# A nanobody against a Bacteroidota ribbon-helix-helix protein

## The site

A binder at this site had to cover exposed hydrophobic side chains while accommodating the glutamines and charged residues between them, which are costly to bury without partners. This largely helical surface belonged to a ribbon-helix-helix domain-containing protein from Bacteroidota.

Target sequence: MERSQNSELVKRINQAFSLLQKNKPQPHIVELLMKKYGVSQIQAYRYIQLAREINEKMAIPESSVVFTVKLPPTLIRRIKKLSESKGLSISRVVHTALEEFLAKKEHVKEGETS

Starting nanobody (VHH), numbered sequentially along the chain: QVKLQESGGGLVQPGGSLRLSCASSVPLFSMNDFGWYRQAPGKQRELVAGIDSGGTTLYADSVKGRFTISRDDAKNTVFLQMNSLTTEDTAVYYCNAFRNSGSRLPGYWGQGTQVTVSS

In silico complex, binder last:
Amino acid sequence: MERSQNSELVKRINQAFSLLQKNKPQPHIVELLMKKYGVSQIQAYRYIQLAREINEKMAIPESSVVFTVKLPPTLIRRIKKLSESKGLSISRVVHTALEEFLAKKEHVKEGETS
Amino acid sequence: QVKLQESGGGLVQPGGSLRLSCASSVPLFSMNDFGWYRQAPGKQRELVAGIDSGGTTLYADSVKGRFTISRDDAKNTVFLQMNSLTTEDTAVYYCNAFRNSGSRLPGYWGQGTQVTVSS
């Protein structure tokens, strides 16, 4: 999943950052990253380079989780049909619809107009 | 069993060039990737450049644009071309390789070759 991959990258950069803060020798940091994440020396060094470009640990992007709801069967069929016709996953369709709905409700803010 | 041997070090004037070689006792494709490290007196050993089996390269910021890592699988040799050298490049340079196999990553190191940049 794209989000879990981005979350994992941020975790690895943050780990490299922590090791740099401890002033460990660079070959040791490289070896630790290679062992911990099963990555090549080049990939480990890339994490170190990226970690040097930040001043503090980065926030970890949210990963997707399973969220279950009950919906009318006719609505579910409409979502599935749209998913197939647009070449989007059902999760993508639902995510987009919810973001748009929430954006509207959060911008209205208790009846205020701006 | 895996042996790495560096060569090509020496004394050079600032602004000069050197080419380091790392001869491998085994075919390069049997290893996952190769790296050049250096260690100056009183400093920790640092990665200078790396190259993987697909030819992807990476450089430390301090050498980017001046150093070039390359590999010649037919000669079982990895090279480090060093241009525009400064006194801050003075160090022992080590070739390193890792075998990407199983849950253990045995690292192999050469004995090192001295590079001295001095007027």
């Amino acid at each position: 999943m794209e989000r879990s991959q981005n979350s994992e990258l941020v975790k690895r950069i943050n780990q490299a950052f922590s090791l740099l803060q401890k002033n460990k020798p660079q070959p040791h940091i490289v070896e630790l990253l290679m062992k911990k994440y099963g990555v090549s020396q080049i990939q480990a060094y890339r994490y170190i380079q990226l970690a040097r470009e930040i001043n503090e640990k980065m926030a970890i992007p949210e990963s997707s989780v399973v969220f279950t709801v009950k919906l009318p069967p006719t609505l579910i069929r409409r979502i599935k049909k749209l998913s197939e016709s647009k070449g989007l996953s059902i999760s993508r369709v639902v995510h987009t619809a919810l973001e748009e709905f929430l954006a509207k409700k959060e911008h209205v803010k208790e009846g205020e107009t701006s | 069993q895996v042996k790495l041997q560096e060569s090509g070090g020496g004394l050079v004037q600032p602004g000069g060039s050197l080419r380091l070689s790392c001869a491998s006792s085994v075919p390069l494709f049997s290893m996952n990737d190769f790296g050049w490290y250096r260690q100056a007196p009183g400093k920790q050993r640092e990665l200078v450049a790396g190259i993987d089996s697909g030819g992807t390269t990476l450089y430390a910021d301090s050498v980017k644009g001046r150093f070039t890592i390359s590999r010649d699988d037919a000669k079982n040799t990895v090279f480090l071309q060093m241009n525009s050298l400064t006194t801050e490049d003075t160090a022992v340079y080590y070739c390193n390789a890792f075998r990407n196999s199983g849950s253990r990553l045995p690292g192999y190191w050469g004995q090192g070759t001295q590079v001295t940049v001095s007027s």

All structures and outcomes described here were computed from models of the interface, and none was measured.

In the starting model, binder Asp33, Tyr37, Asn96 and Phe98 surrounded target Gln41. Binder Leu58 in CDR2 lay across target Ile42, Tyr45, Arg46 and Gln49, while Phe98 and Leu105 in CDR3 met target Met34.

## CDR1, CDR2 and CDR3 across the helical face

The mutant combining aspartate 33 to glutamate, leucine 58 to isoleucine and arginine 104 to tryptophan was predicted to bind less avidly than the running best, then the starting design. Binder Asp33 had hydrogen-bonded to the backbone of target Gln41 and Ile42, Leu58 had covered the adjoining helix, and Arg104 had lacked a steady partner. The mutant could not be placed with confidence, so no new contacts explained the loss.

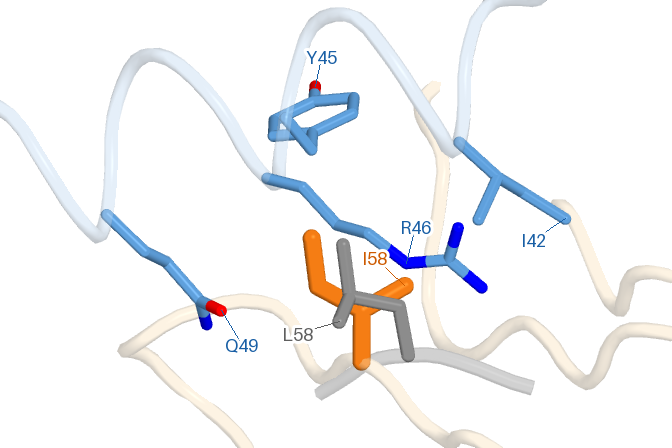
Leucine 58 to isoleucine beside target Ile42, Tyr45, Arg46 and Gln49, with the old side chain gray, the new one orange and the target's residues blue. Here and below, any dashes link polar atoms that lie close in one sampled model; the text counts only contacts that most of the models share.

With aspartate 52 to glycine, leucine 58 to arginine and tyrosine 59 to lysine, predicted affinity decreased. Binder Asp52 and Leu58 had both rested on target Ile42, and the Tyr59 backbone had hydrogen-bonded to target Gln49. No reliable complex emerged. Removing one side chain and making another charged may have deprived Ile42 of suitable cover, while adding positive charge near target Arg46.

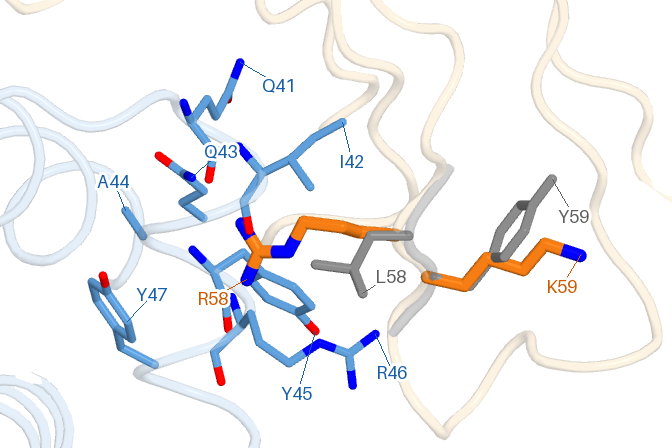
Leucine 58 to arginine and tyrosine 59 to lysine, overlaid on the earlier pose near target Ile42, Tyr45 and Arg46.

Changing aspartate 33 to lysine, leucine 58 to aspartate and leucine 105 to aspartate lowered the binder's computed affinity. Its placement became uncertain, but the chemistry suggested reasons. A lysine side chain cannot accept hydrogen bonds from backbone amides as aspartate can, and the new carboxylates replaced leucines that had covered hydrophobic target Ile42 and Met34.

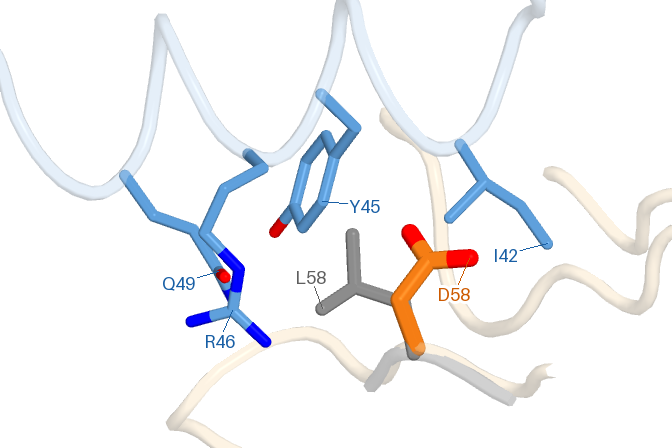
Leucine 58 to aspartate, overlaid on the earlier pose near target Ile42, Tyr45, Arg46 and Gln49.

The mutant pairing aspartate 33 to glutamate with arginine 104 to tryptophan was expected to bind less tightly than the running best. Without a dependable pose, it was unclear whether binder Glu33 kept the bonds to the target backbone or Trp104 found a partner. The pair was thus unfavorable even with binder Leu58 intact, and the starting design remained the running best.

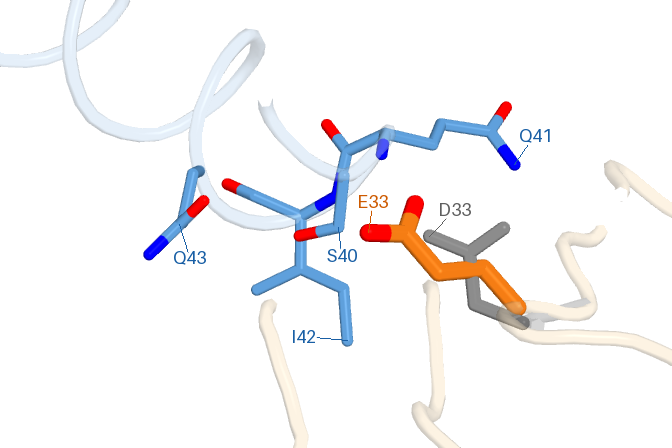
Aspartate 33 to glutamate, overlaid on the earlier pose near target Ser40, Gln41 and Ile42.

As a result of leucine 58 to isoleucine, arginine 104 to tryptophan and glycine 107 to proline, predicted affinity increased greatly. Binder Ile58 kept leucine's partners. Where Arg104 and Gly107 had made no lasting contact, Trp104 now lay against target Glu31, Met34 and Lys35, and Pro107 against Glu31. Binder Phe98 also reached target Glu31, and binder Leu47 reached target Gln41.

A broad indole ring suits methionine and the aliphatic stems of charged residues, and proline may have steadied the loop carrying it, although no mutation was tested alone. All three were carried forward in the new running best.

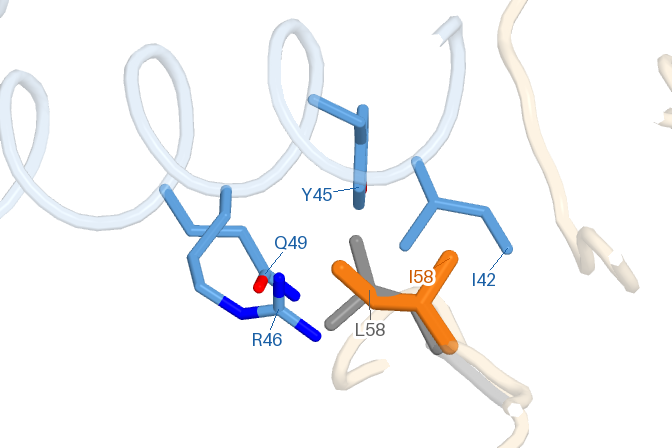
Leucine 58 to isoleucine beside target Ile42, Tyr45, Arg46 and Gln49.

## The surface facing target Gln41 and Ile42

Within the binder, changing phenylalanine 34 to methionine and glycine 35 to arginine sharply reduced modelled affinity. Both original residues had only grazed target Gln41, and the mutant had no well-defined pose. Arginine may have been too large for the space above the glycine, or losing the phenylalanine may have disturbed the nanobody's own packing.

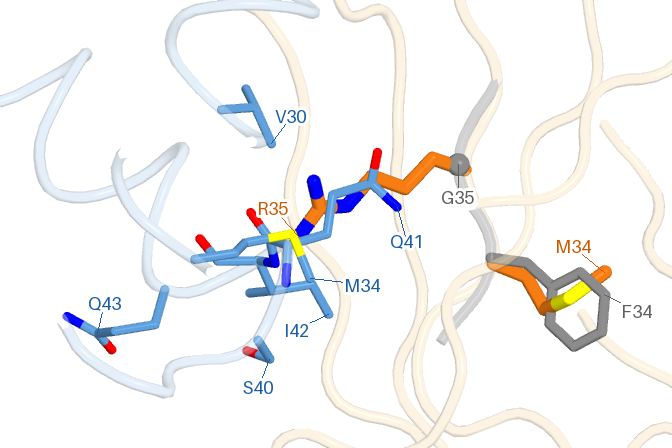
Glycine 35 to arginine and phenylalanine 34 to methionine, overlaid on the earlier pose near target Val30, Met34, Gln41 and Ile42.

The mutant with glycine 35 to lysine and glycine 50 to phenylalanine was predicted to bind far less avidly than the running best. These binder glycines had lightly brushed target Gln41 and Ile42, respectively. No trustworthy arrangement was found for their replacements. One reading was that the glycines left room for the target's side chains, so their sparse contacts did not signal a gap to fill.

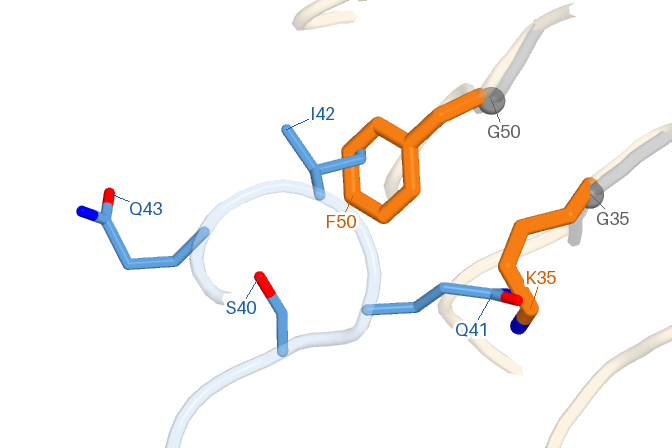
Glycine 50 to phenylalanine and glycine 35 to lysine, overlaid on the earlier pose near target Ser40, Gln41 and Ile42.

Following aspartate 33 to glutamate and leucine 105 to isoleucine, computed affinity increased. Binder Glu33 kept the hydrogen bonds to the backbone of target Gln41 and Ile42 and added contact with Ser40, though it gave up a further hydrogen bond to Gln41. Binder Phe98 lost touch with target Glu31, and neither leucine nor isoleucine at binder position 105 held a steady contact in this background.

Glutamate's extra methylene may have improved its reach. Since it had appeared in two poorer mutants, any benefit probably depended on its surroundings, and an indirect effect of Ile105 could not be excluded. Both mutations joined the running best.

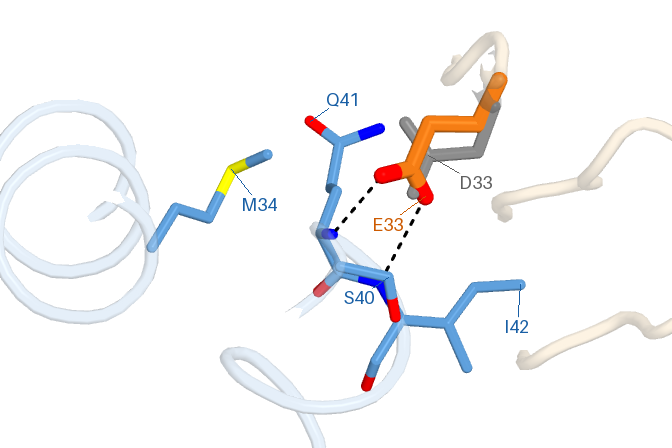
Aspartate 33 to glutamate beside target Met34, Ser40, Gln41 and Ile42.

## The flanks at target Met34 and Ile42

Changing tryptophan 104 to arginine and proline 107 to histidine greatly decreased the binder's predicted affinity. Trp104 had covered target Glu31, Met34 and Lys35, with Pro107 also on Glu31, whereas the mutant could not be positioned reliably. Any attraction between arginine and Glu31 apparently failed to make up for losing the indole and the proline.

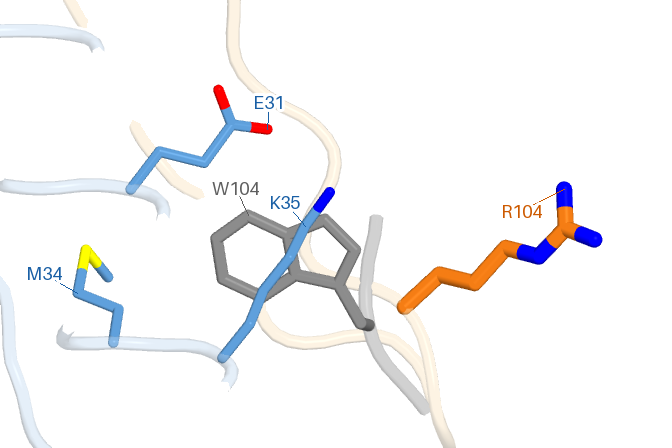
Tryptophan 104 to arginine beside target Glu31, Met34 and Lys35.

The mutant carrying glutamate 33 to lysine, threonine 56 to tyrosine and isoleucine 58 to phenylalanine was expected to bind much more weakly than the running best. Its pose was unresolved. Lysine removed the carboxylate that had engaged the target backbone. Binder Thr56 and Ile58 had both touched target Ile42, so two aromatic rings there may also have crowded the helix.

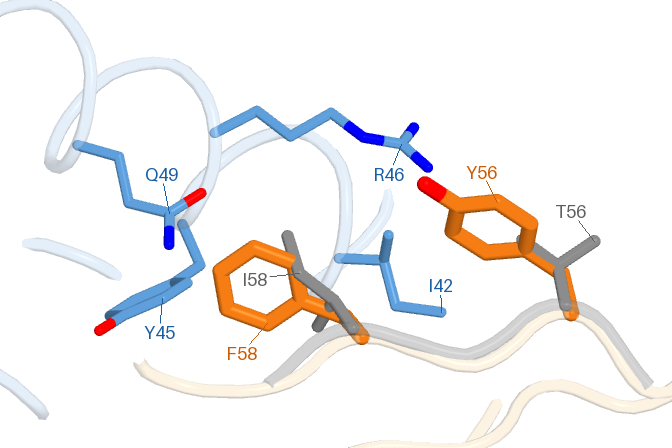
Isoleucine 58 to phenylalanine and threonine 56 to tyrosine, overlaid on the earlier pose near target Ile42, Tyr45, Arg46 and Gln49.

With phenylalanine 98 to asparagine and tryptophan 104 to arginine, modelled affinity fell steeply. Both rings had lain against target Met34, and neither replacement found a steady partner. The nanobody shifted: its Glu33 lost its hold on target Gln41 and gained a hydrogen bond to target Ser40, while Glu33 and Leu47 both came against target Ile42. This suggested that the aromatic pair helped set the orientation of the whole binder.

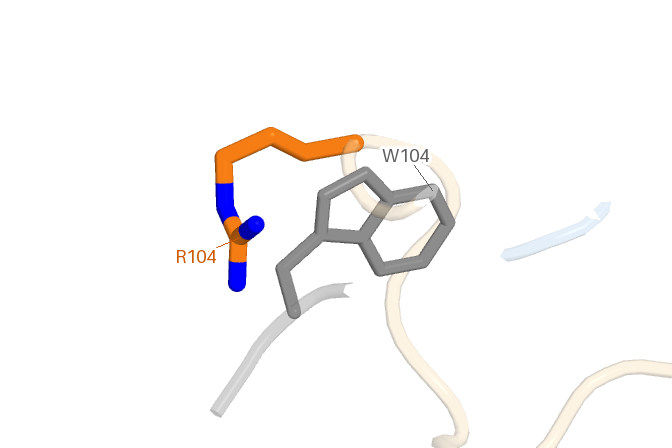
Tryptophan 104 to arginine, with the earlier binder overlaid on the mutant's pose and no target residue near enough to draw.

Within the binder, threonine 57 to glutamate together with phenylalanine 98 to leucine greatly lowered computed affinity. Thr57 had skimmed target Ile42 and Arg46, and Glu57 formed no steady contact, even with that arginine. Leu98 still met target Met34 and Gln41, so the contacts did little to explain so large a drop. Leucine may have covered the same partners less fully than a flat ring.

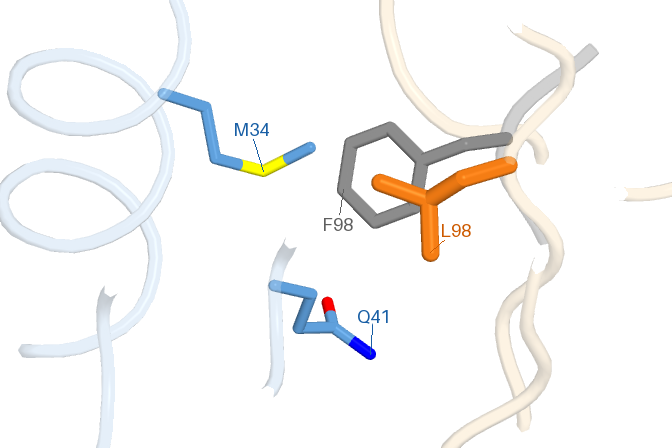
Phenylalanine 98 to leucine beside target Met34 and Gln41.

The mutant with phenylalanine 98 to tyrosine and tryptophan 104 to leucine was predicted to bind far less tightly than the running best. Binder Tyr98 retained target Met34 and Gln41, but Leu104 reached only target Lys35, and binder Trp109 left target Pro27. New contacts, including binder Ser101 on target Ser40 and a backbone hydrogen bond between binder Gly102 and target Val39, did not compensate. Reduced cover of Glu31 and Met34 was a plausible cause, though tyrosine's hydroxyl might also have carried a cost.

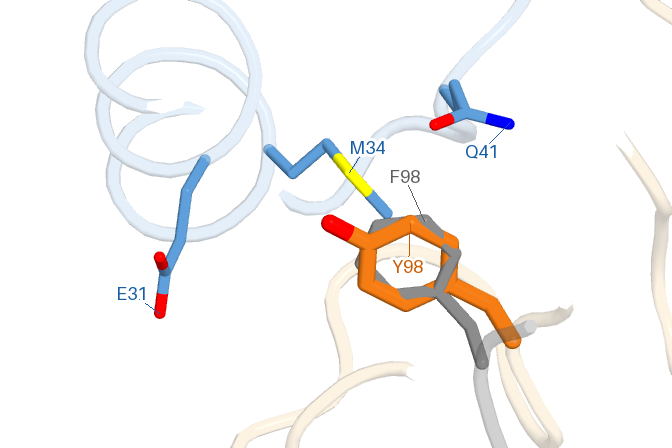
Phenylalanine 98 to tyrosine beside target Glu31, Met34 and Gln41.

As a result of glycine 50 to proline and isoleucine 51 to valine, predicted affinity decreased. Binder Pro50 pressed against target Gln41 and Ile42, where glycine had hardly reached Ile42, and Val51 remained as marginal as isoleucine had been. Binder Glu33 and Phe98 gained contacts too, so the loss went unexplained at the interface. Proline might have strained its own strand.

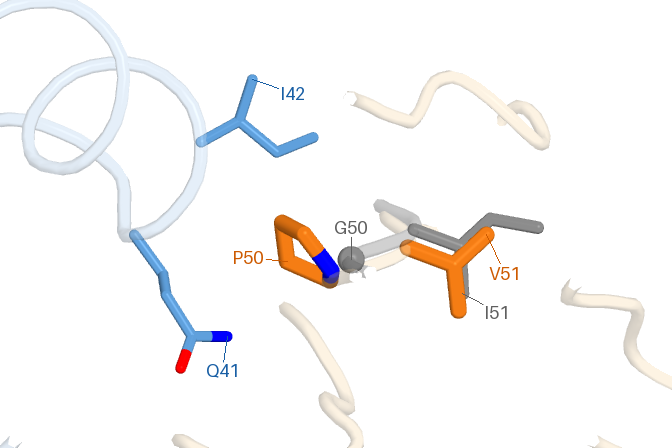
Glycine 50 to proline and isoleucine 51 to valine beside target Gln41 and Ile42.

Changing isoleucine 51 to leucine and proline 107 to glutamine sharply cut the binder's expected affinity. Ile51 had scarcely met target Ile42, while Pro107 had rested on target Glu31, and the mutant gave no convincing pose. Glutamine may have loosened CDR3, or leucine may have altered the packing beneath CDR2.

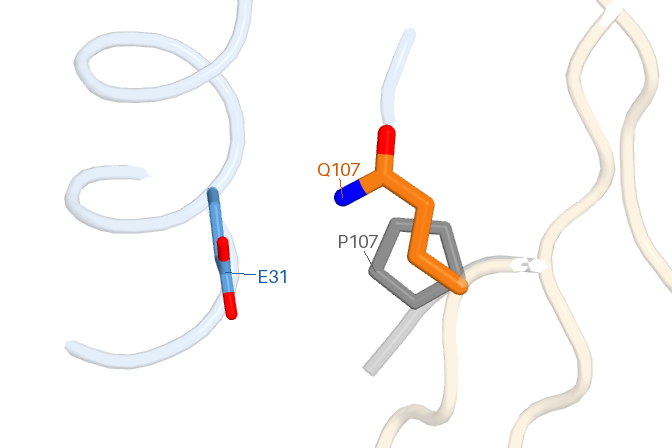
Proline 107 to glutamine beside target Glu31.

The mutant combining phenylalanine 98 to asparagine and proline 107 to threonine was predicted to bind much less avidly than the running best. The original residues had together covered target Glu31, Met34 and Gln41, and the new model was too uncertain to assign contacts. Small polar replacements probably sacrificed both nonpolar surface and loop rigidity.

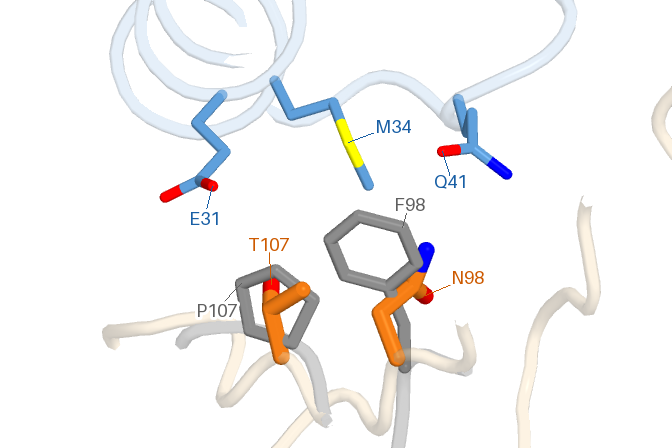
Phenylalanine 98 to asparagine and proline 107 to threonine, overlaid on the earlier pose near target Glu31, Met34 and Gln41.

## The whole interface

The overall best design carried aspartate 33 to glutamate, leucine 58 to isoleucine, arginine 104 to tryptophan, leucine 105 to isoleucine and glycine 107 to proline. It was predicted to bind far better than the start, with moderate confidence in the modelled interface.

Final sequence: QVKLQESGGGLVQPGGSLRLSCASSVPLFSMNEFGWYRQAPGKQRELVAGIDSGGTTIYADSVKGRFTISRDDAKNTVFLQMNSLTTEDTAVYYCNAFRNSGSWIPPYWGQGTQVTVSS

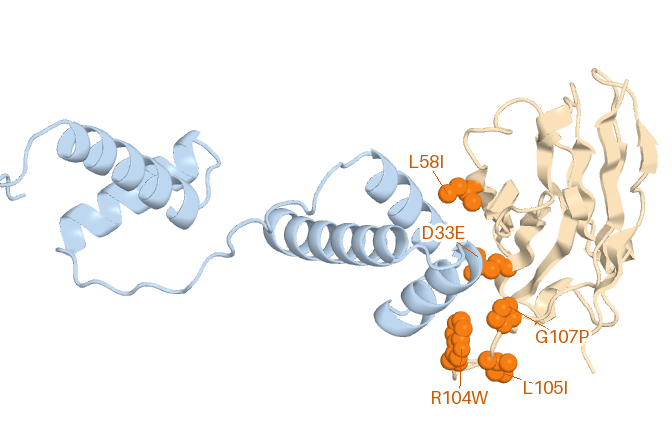
The final complex, with the target pale blue, the binder pale orange and the side chains that differ from the start as orange spheres.

The predictions favored a polar center between two largely hydrophobic flanks, although mutations always came in groups and single-position preferences remained inferences. At the center, they favored an acidic side chain at binder position 33 to engage the backbone of target Gln41 and Ile42, with binder Tyr37 and Asn96 also hydrogen-bonding to Gln41. Glycines at binder positions 35 and 50 appeared to leave the necessary room.

On one flank, the models favored aromatic Phe98 and Trp104 over target Met34, with Pro107 against target Glu31. On the other, they favored a branched aliphatic residue at binder position 58 across target Ile42, Tyr45 and Arg46. Unmutated framework residues Gln44, Arg45, Leu47 and Trp109 extended the interface toward target Asn23, Gln26 and Pro27.

The predictions disfavored binders with lysine at 33, bulky residues or proline in place of the two glycines, charged or aromatic residues at 58, smaller or more polar substitutes at 98 and 104, or no proline at 107.